Biochemist: What surface of the target does this nanobody cover?

Structural biologist: A largely helical face and its neighboring loops on a SWIM-type domain-containing protein from Candidatus Bathyarchaeota. All structures and outcomes here come from comparing computed models, not from measurements.

Biochemist: The target sequence is: MSLDRMVEKARRLLESGRVERVDEEHYNVIGDHGTYTVGRTYEGKVTCNCPGFMSKGRCSHSAAIIILTQTSRPQRVKRKGRG

The starting nanobody is: QVQLVETGGGLVQPGGSLRLSCTASGFTISLAIMRWVRQAPGKGLEWLSGINLIIGTTTYADSVKGRFTISRDNAKNTLYLQMNSLQPDDTAVYFCAASRLYYGPVGGVGGLDSYWGQGTQVTVSS

In silico complex, binder last:
Amino acid sequence: MSLDRMVEKARRLLESGRVERVDEEHYNVIGDHGTYTVGRTYEGKVTCNCPGFMSKGRCSHSAAIIILTQTSRPQRVKRKGRG
Amino acid sequence: QVQLVETGGGLVQPGGSLRLSCTASGFTISLAIMRWVRQAPGKGLEWLSGINLIIGTTTYADSVKGRFTISRDNAKNTLYLQMNSLQPDDTAVYFCAASRLYYGPVGGVGGLDSYWGQGTQVTVSS
């Protein structure tokens, strides 16, 4: 699955209200086949207990949390990037 | 190859208006978090406005709220900044920036990477 398709699926999860914050570091994501737990550390690392993440290290559930927790106002403005 | 190109800068009198454009290539802006940042002569970077196009949220710095408006045209893959009531203090190079989903090669570490344009000069002077 491409990253663009993963972002599109993450957007749909967020729009449909399937993401629930449990605490500062944990979220439940309600998928079609069950609820998965996404963890997010204060350093920004994300994990998910879904099969796709466990096998490939990426999934639409973790993408949803990365997107949800990024503000459009960065805490520290830097001019450094990839590409 | 990701690229952001700002246009629309120039010289304007105090009280005037300008609209900046930022055209993206190599990615779809509706799948990104976009923002405008400026740098005045001899100063650091100042964040002005941002839009999370994935979820549709928009924010502004207090210094520009009510004068500047961020918007987009997804069909043209272009971000805009409408700047009204410009004053000499708004003189700066204006940058467009994007944050896009990224997963690193190390076991599921992911986040957002930032990409920047070269900027466009805005000069407000009588």
């Amino acid at each position: 699955m491409s990253l663009d398709r993963m972002v599109e699926k993450a957007r749909r999860l967020l729009e449909s209200g399937r993401v629930e914050r449990v605490d500062e570091e944990h979220y439940n994501v309600i998928g079609d086949h069950g609820t998965y737990t996404v963890g997010r550390t204060y350093e920004g690392k994300v994990t998910c207990n879904c099969p796709g993440f466990m096998s490939k290290g990426r999934c639409s559930h973790s993408a949803a949390i990365i997107i949800l927790t990024q503000t459009s106002r960065p805490q520290r403005v830097k001019r450094k990037g990839r590409g | 190859q990701v690229q952001l190109v700002e246009t629309g800068g120039g010289l304007v009198q105090p009280g005037g208006s300008l609209r900046l454009s930022c055209t993206a290539s190599g990615f779809t802006i509706s799948l990104a978090i976009m923002r405008w940042v400026r740098q005045a002569p001899g100063k650091g970077l100042e964040w002005l406005s941002g839009i999370n196009l994935i979820i549709g949220t928009t924010t502004y710095a207090d210094s520009v709220k009510g004068r500047f408006t961020i918007s987009r045209d997804n069909a043209k893959n272009t971000l805009y900044l409408q700047m009204n009531s410009l004053q000499p203090d708004d003189t700066a190079v204006y940058f467009c920036a994007a944050s896009r989903l990224y997963y690193g090669p190390v076991g599921g570490v992911g986040g957002l990477d930032s990409y920047w344009g070269q900027g466009t000069q805005v000069t407000v002077s009588s």

Numbering runs sequentially along each chain, with no antibody scheme. Each step mutates the template, the best binder so far. Should glycine 56 to arginine with glycine 111 to tyrosine be avoided?

Structural biologist: Yes, predicted binding drops. Gly56 in CDR2 has no steady contact, and Gly111 in CDR3 just grazes target Ile66. The variant cannot be placed reliably, so its contacts are unknown.

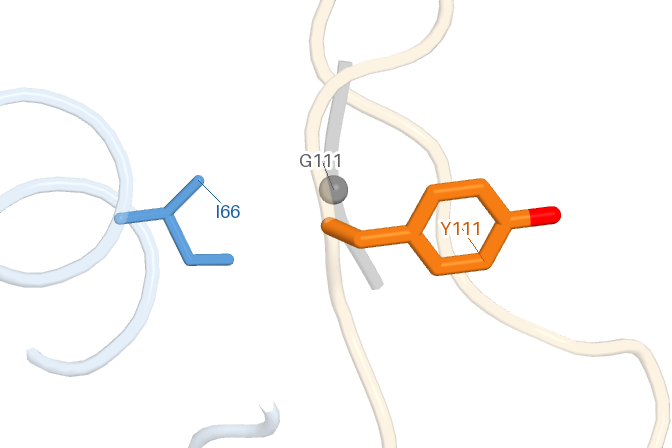
Glycine 111 to tyrosine near target Ile66, with the old residue gray, the new one orange and the target's residues blue. The close-ups each come from a single predicted structure, whose polar contacts are dashed; some don't hold up in repeat predictions, and the text doesn't count them.

Biochemist: Where does glycine 111 to tyrosine alone land relative to the template?

Structural biologist: Below it in the predictions, again without a dependable pose. This mutation is enough to hurt, perhaps because the loop beside target Ile66 needs glycine's small size or flexibility.

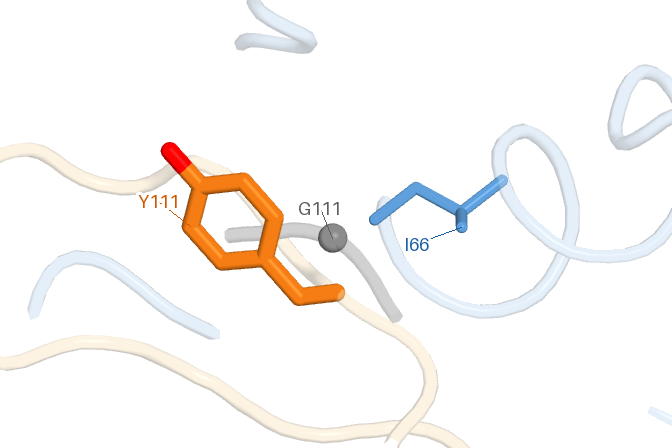
Glycine 111 to tyrosine beside target Ile66.

Biochemist: Does arginine 100 to glutamine disrupt association with the target?

Structural biologist: Yes, modelled association suffers. Arg100 in CDR3 forms a salt bridge with target Asp4. The variant's placement is uncertain, but neutral glutamine cannot supply that charge pairing, which may explain the loss.

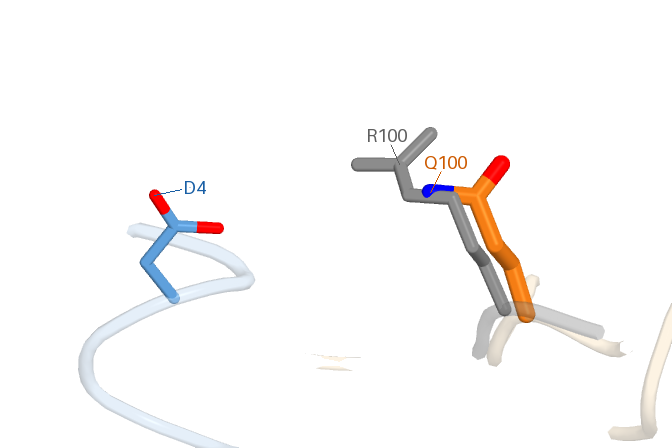
Arginine 100 to glutamine beside target Asp4.

Biochemist: Which way does binding move with tyrosine 103 to asparagine?

Structural biologist: Downward, as computed. Tyr103 in CDR3 rests against target Leu3, Met6, Arg58 and Ile66, and hydrogen-bonds to Ser62 and the backbone of Cys59 and Ala63. Asparagine gives no reliable pose and is probably too short to span that pocket.

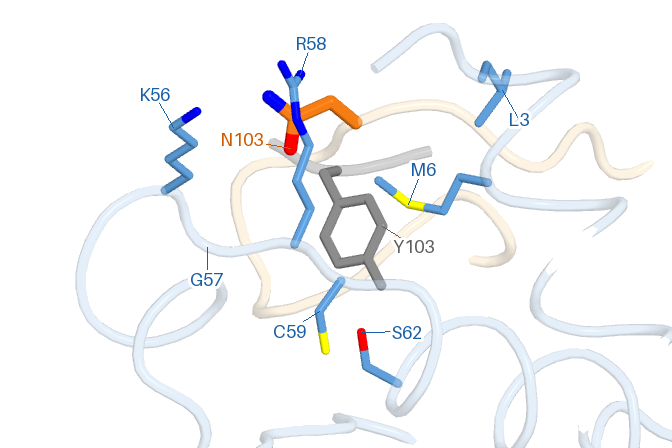
Tyrosine 103 to asparagine among target Leu3, Met6, Arg58, Cys59 and Ser62.

Biochemist: Should I avoid combining leucine 31 to asparagine, isoleucine 33 to leucine and isoleucine 54 to tyrosine?

Structural biologist: Yes, expected binding falls. In CDR1, Leu31 meets target Asp4 and Val7, and Ile33 meets target Gln70 and Ser72. Ile54 in CDR2 covers target Val7, Arg11 and Ile67. Altered polarity and shape could spoil this packing, but the pose is uncertain and no mutation can be singled out.

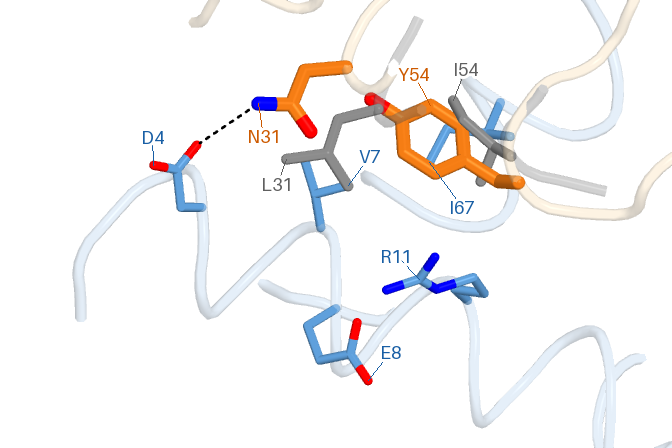
Isoleucine 54 to tyrosine and leucine 31 to asparagine near target Asp4, Val7, Arg11 and Ile67.

Biochemist: Where does tyrosine 103 to phenylalanine land?

Structural biologist: Below the template in predicted binding, with no trustworthy pose. Phenylalanine keeps the ring but lacks the hydroxyl, suggesting that the hydrogen bonds to target Cys59, Ser62 and Ala63 matter in this template.

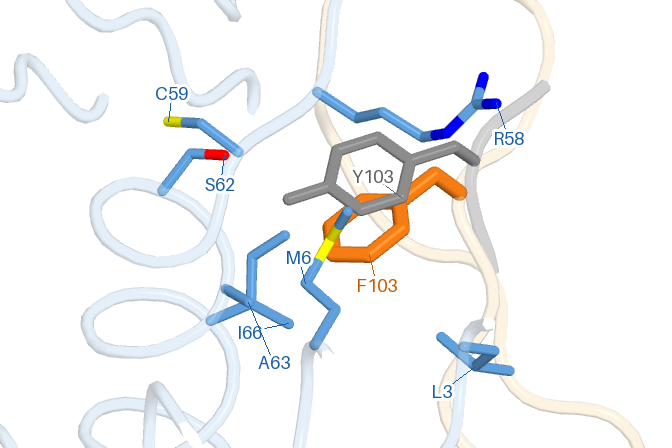
Tyrosine 103 to phenylalanine near target Cys59, Ser62, Ala63 and Ile66.

Biochemist: Does leucine 112 to serine disrupt association?

Structural biologist: Yes, it is predicted to. Leu112 in CDR3 lies against target Ile66 and Gln70. Small, polar serine would plausibly leave that patch uncovered, though the variant's contacts are unresolved.

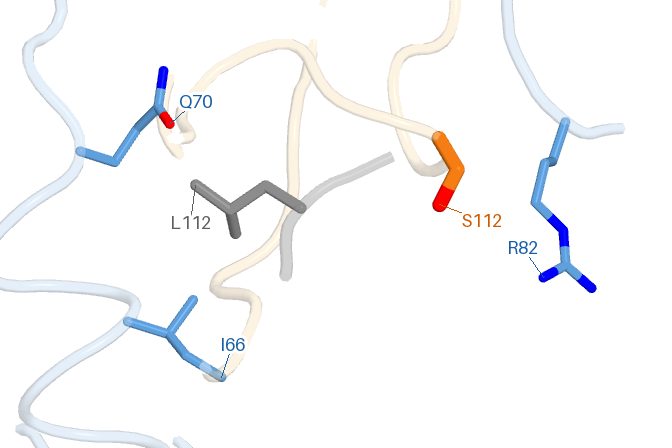
Leucine 112 to serine, laid onto the earlier pose, near target Ile66, Gln70 and Arg82.

Biochemist: Which way does binding go with isoleucine 51 to histidine plus serine 114 to tryptophan?

Structural biologist: Upward in the models, so this becomes the template. Position 51 in CDR2 loses a faint contact with target Ser72. In CDR3, Ser114 only skims target Lys80 and Arg82, whereas tryptophan leans on target Gln70. The binder's Gly110 backbone also gains hydrogen bonds to target Arg40 and Gly44. A resettled loop may help, but neither mutation is isolated.

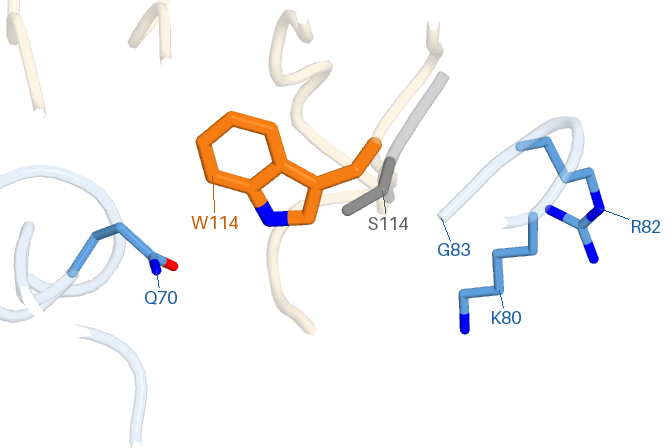
Serine 114 to tryptophan with target Gln70, Lys80 and Arg82.

Biochemist: On this template, should glycine 111 to tyrosine be avoided?

Structural biologist: Yes, computed binding drops. Glycine brushes target Arg40 and Ile66, while tyrosine presses against Ile66 and Gln70. However, binder Gly108 and Gly110 lose their backbone hydrogen bonds to target Val46, Arg40 and Gly44. The ring seems to gain packing by displacing its own loop.

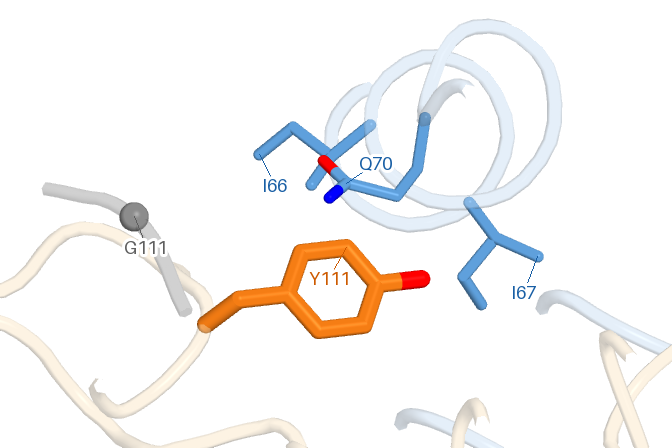
Glycine 111 to tyrosine near target Ile66, Ile67 and Gln70, with the old binder laid onto the new pose.

Biochemist: Where does leucine 53 to aspartate land?

Structural biologist: Far below the template in the predictions. Leu53 in CDR2 has no steady target contact and the variant has no reliable pose, so contacts do not explain this.

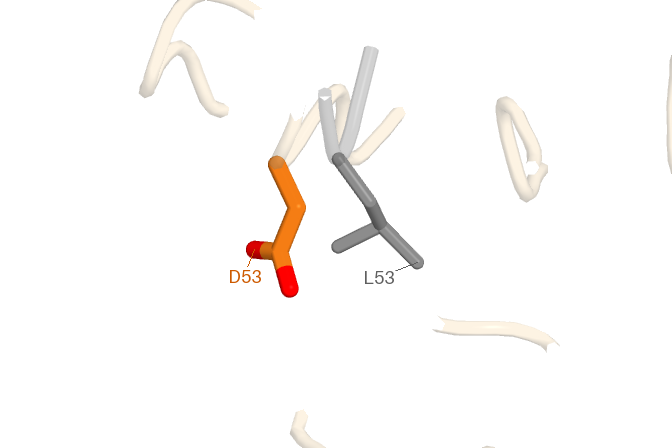
Leucine 53 to aspartate, with no target residue close enough to draw.

Biochemist: Do leucine 31 to isoleucine, threonine 59 to arginine and tyrosine 115 to isoleucine together disrupt association?

Structural biologist: Yes, modelled association weakens greatly. Leu31 touches target Asp4, Val7 and Glu8, Tyr115 in CDR3 touches target Gly81 and Arg82, and Thr59 in CDR2 has no steady partner. The variant cannot be positioned confidently, and the blame cannot be divided.

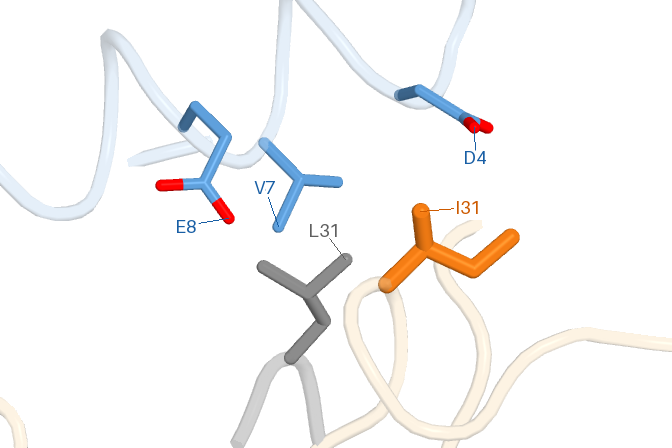
Leucine 31 to isoleucine beside target Asp4, Val7 and Glu8.

Biochemist: What direction does binding take with glycine 56 to arginine, valine 106 to glycine and valine 109 to aspartate?

Structural biologist: Upward, as predicted, and all three enter the template. Arg56 makes a salt bridge with target Glu15, where glycine has no partner. In CDR3, position 109 trades light contact with target Gly44 and Val46 for a salt bridge to Arg76, and position 106 newly grazes target Lys56.

The pose shifts too. Binder Gly108 switches its backbone bond from target Val46 to Gly57, binder Leu112 gains one to target Thr71, and binder Tyr102 meets target Arg73. Complementary charges and a more flexible loop may both contribute.

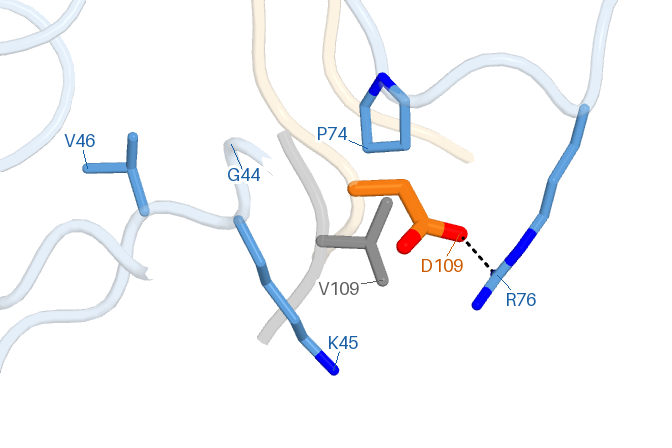
Valine 109 to aspartate with target Gly44, Val46 and Arg76.

Biochemist: Should isoleucine 55 to threonine, tyrosine 103 to tryptophan and glycine 106 to asparagine be avoided as a set?

Structural biologist: Yes, expected binding falls sharply. Position 55 in CDR2 keeps target Leu14 but loses Arg11. Trp103 still fills the pocket, yet lacks tyrosine's hydrogen bonds and its contact with target Leu3. Asn106, like glycine, only skims target Lys56. The lost bonds are a plausible cause, though not an isolated one.

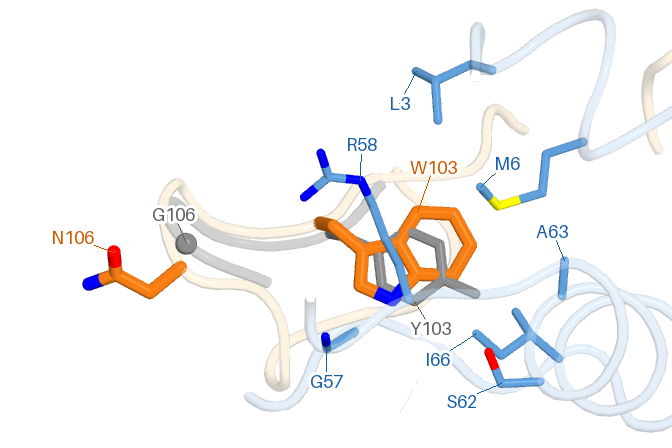
Tyrosine 103 to tryptophan and glycine 106 to asparagine near target Leu3, Met6, Arg58 and Ser62.

Biochemist: Where does tyrosine 115 to glutamate land?

Structural biologist: On par in the predictions, so the template stays. Tyrosine rests on target Arg82, while glutamate finds no steady partner despite its complementary charge. That contact appears dispensable.

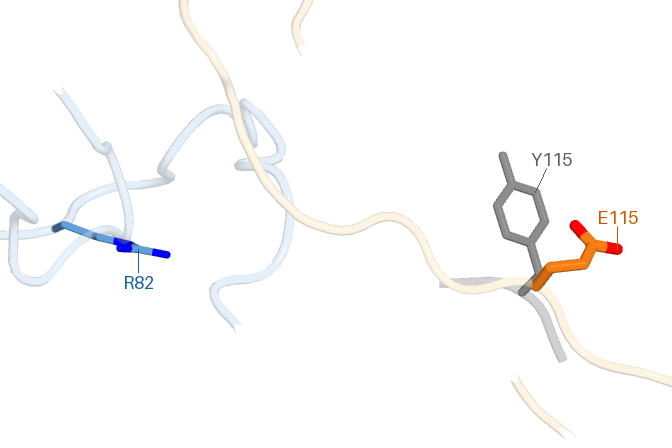
Tyrosine 115 to glutamate near target Arg82.

Biochemist: Does combining isoleucine 55 to threonine, leucine 101 to phenylalanine and glycine 108 to serine disrupt association?

Structural biologist: Yes, computed association weakens. Thr55 gives up close packing against target Arg11 and Leu14, and Ser108 loses the backbone bond to target Gly57. In CDR3, Phe101 adds target Leu3 and Ile67 to leucine's contacts, but binder Tyr103 loses its bond to target Cys59. Any of these could contribute.

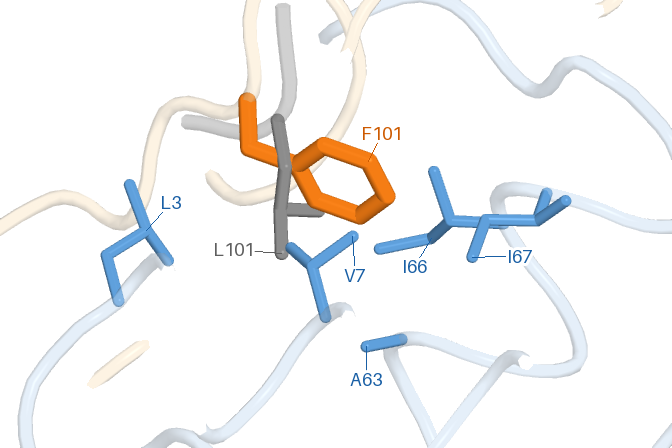
Leucine 101 to phenylalanine among target Leu3, Val7, Ala63, Ile66 and Ile67.

Biochemist: Which way does binding move with arginine 35 to leucine and leucine 112 to histidine?

Structural biologist: Steeply downward in the models. Position 35 in CDR1 exchanges a hydrogen bond to target Gln70 for packing against Ser72 and Pro74. His112 bonds to target Gln70 but loses leucine's backbone bonds to target Thr71 and Arg73. The pose shifts, and binder Asp113 loses its salt bridge to target Arg73. New contacts from binder Trp47 and Thr59 apparently cannot compensate.

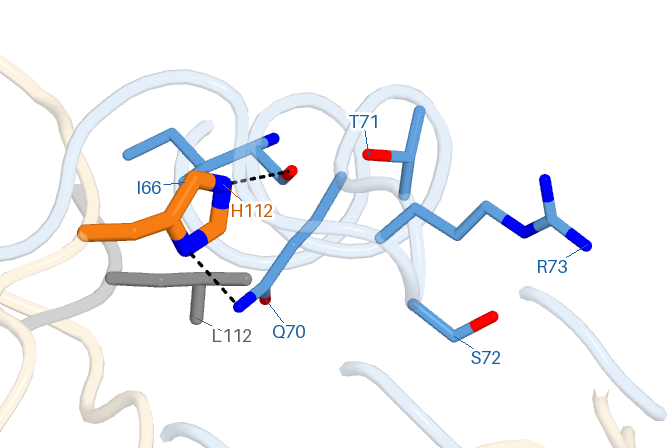
Leucine 112 to histidine with target Ile66, Gln70, Thr71 and Arg73.

Biochemist: Should tryptophan 114 to serine be avoided?

Structural biologist: No, it boosts predicted binding and is carried forward. In this template Trp114 hydrogen-bonds to target Ser72, while serine has no steady contact, so contacts do not explain the gain. Perhaps the bulky ring does not suit the template's present pose.

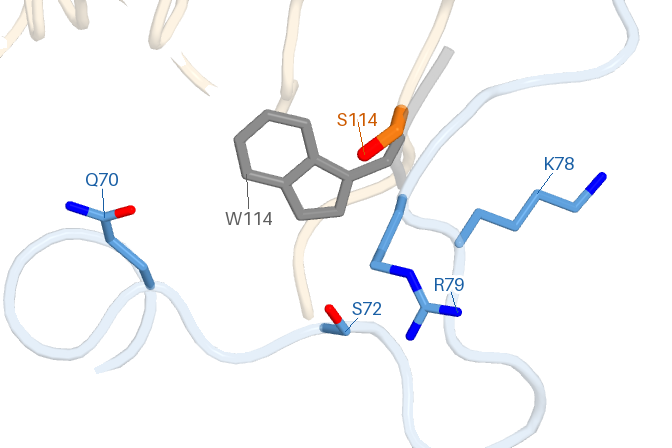
Tryptophan 114 to serine near target Gln70, Ser72, Lys78 and Arg79.

Biochemist: Where does leucine 101 to phenylalanine land by itself?

Structural biologist: Far below the template, as computed. Leucine sits against target Val7, Ala63 and Ile66. Phenylalanine keeps these and adds Ile67, so lost contacts are not the explanation. A rigid ring may fit poorly between the target's helices.

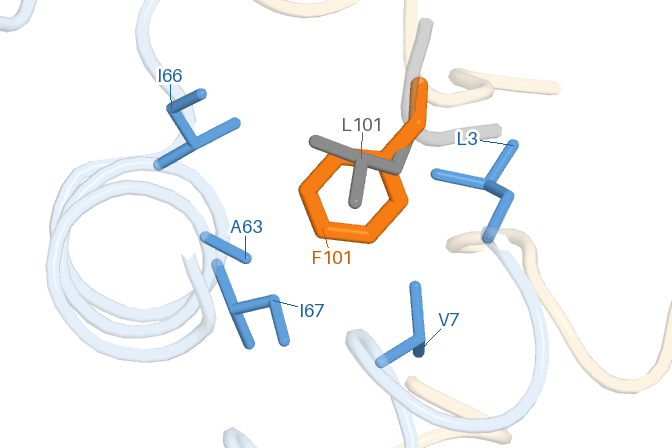
Leucine 101 to phenylalanine beside target Val7, Ala63, Ile66 and Ile67.

Biochemist: Do tyrosine 103 to isoleucine, glycine 107 to tyrosine and serine 114 to aspartate disrupt association?

Structural biologist: No, predicted association is about unchanged, and the template stays. Ile103 retains only target Met6 and Arg58, without hydrogen bonds. Meanwhile Tyr107 in CDR3 replaces glycine's glancing contacts with packing against target Phe53, Met54 and Gly57, and hydrogen bonds to Lys45, Phe53 and Met54. Position 114 remains unengaged. The new tyrosine may offset the loss of the old, though this step cannot establish that.

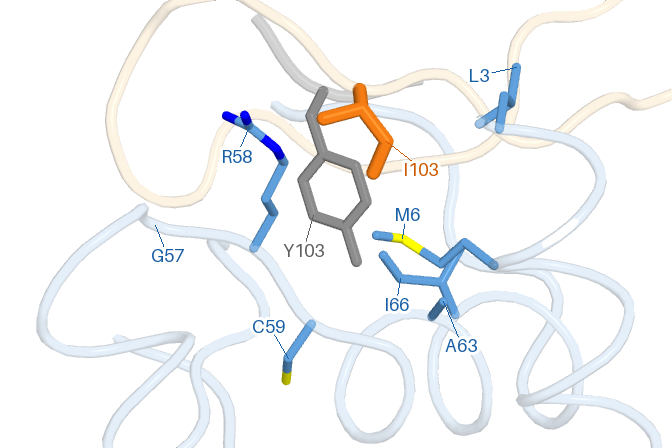
Tyrosine 103 to isoleucine among target Met6, Arg58, Cys59 and Ile66.

Biochemist: Which design ranks highest overall?

Structural biologist: The one carrying isoleucine 51 to histidine, glycine 56 to arginine, valine 106 to glycine and valine 109 to aspartate. It is predicted to bind far better than the start, with moderate confidence in its interface. Its sequence is: QVQLVETGGGLVQPGGSLRLSCTASGFTISLAIMRWVRQAPGKGLEWLSGHNLIIRTTTYADSVKGRFTISRDNAKNTLYLQMNSLQPDDTAVYFCAASRLYYGPGGGDGGLDSYWGQGTQVTVSS

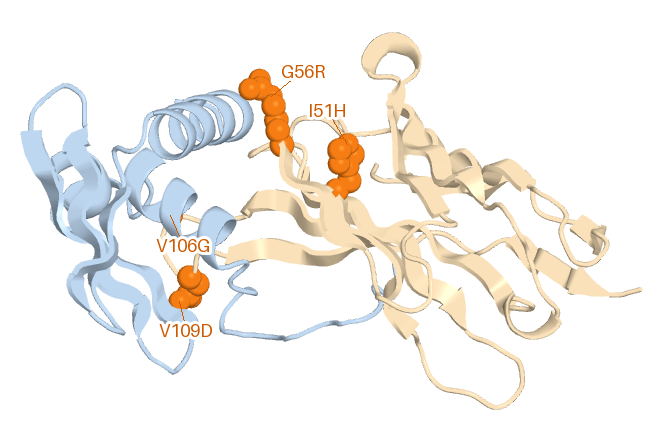
The final complex, with the target pale blue, the binder pale orange and side chains that differ from the start as orange spheres.

Biochemist: So what does this target want from a binder?

Structural biologist: The predictions favor aliphatic side chains against its helices: Leu101 and Leu112, with Leu31, Ile33, Ile54 and Ile55 supported less directly by combined mutations. They favor tyrosine at 103 for both packing and hydrogen bonds, although a variant with tyrosine at 107 holds level without it.

Around that core, they favor complementary charges, with binder Arg56 facing target Glu15 and binder Asp113 facing target Arg73, plus backbone bonds from binder Gly108 and Leu112 to the target's loops. Arg100 and Asp109 are retained, though their salt bridges are absent from the final model.

They disfavor phenylalanine at 101, tyrosine at 111, aspartate at 53 and polar replacements at 112, and prefer serine to tryptophan at 114 in the final setting. On this surface, a larger side chain that touches more of the target often fares worse in the models.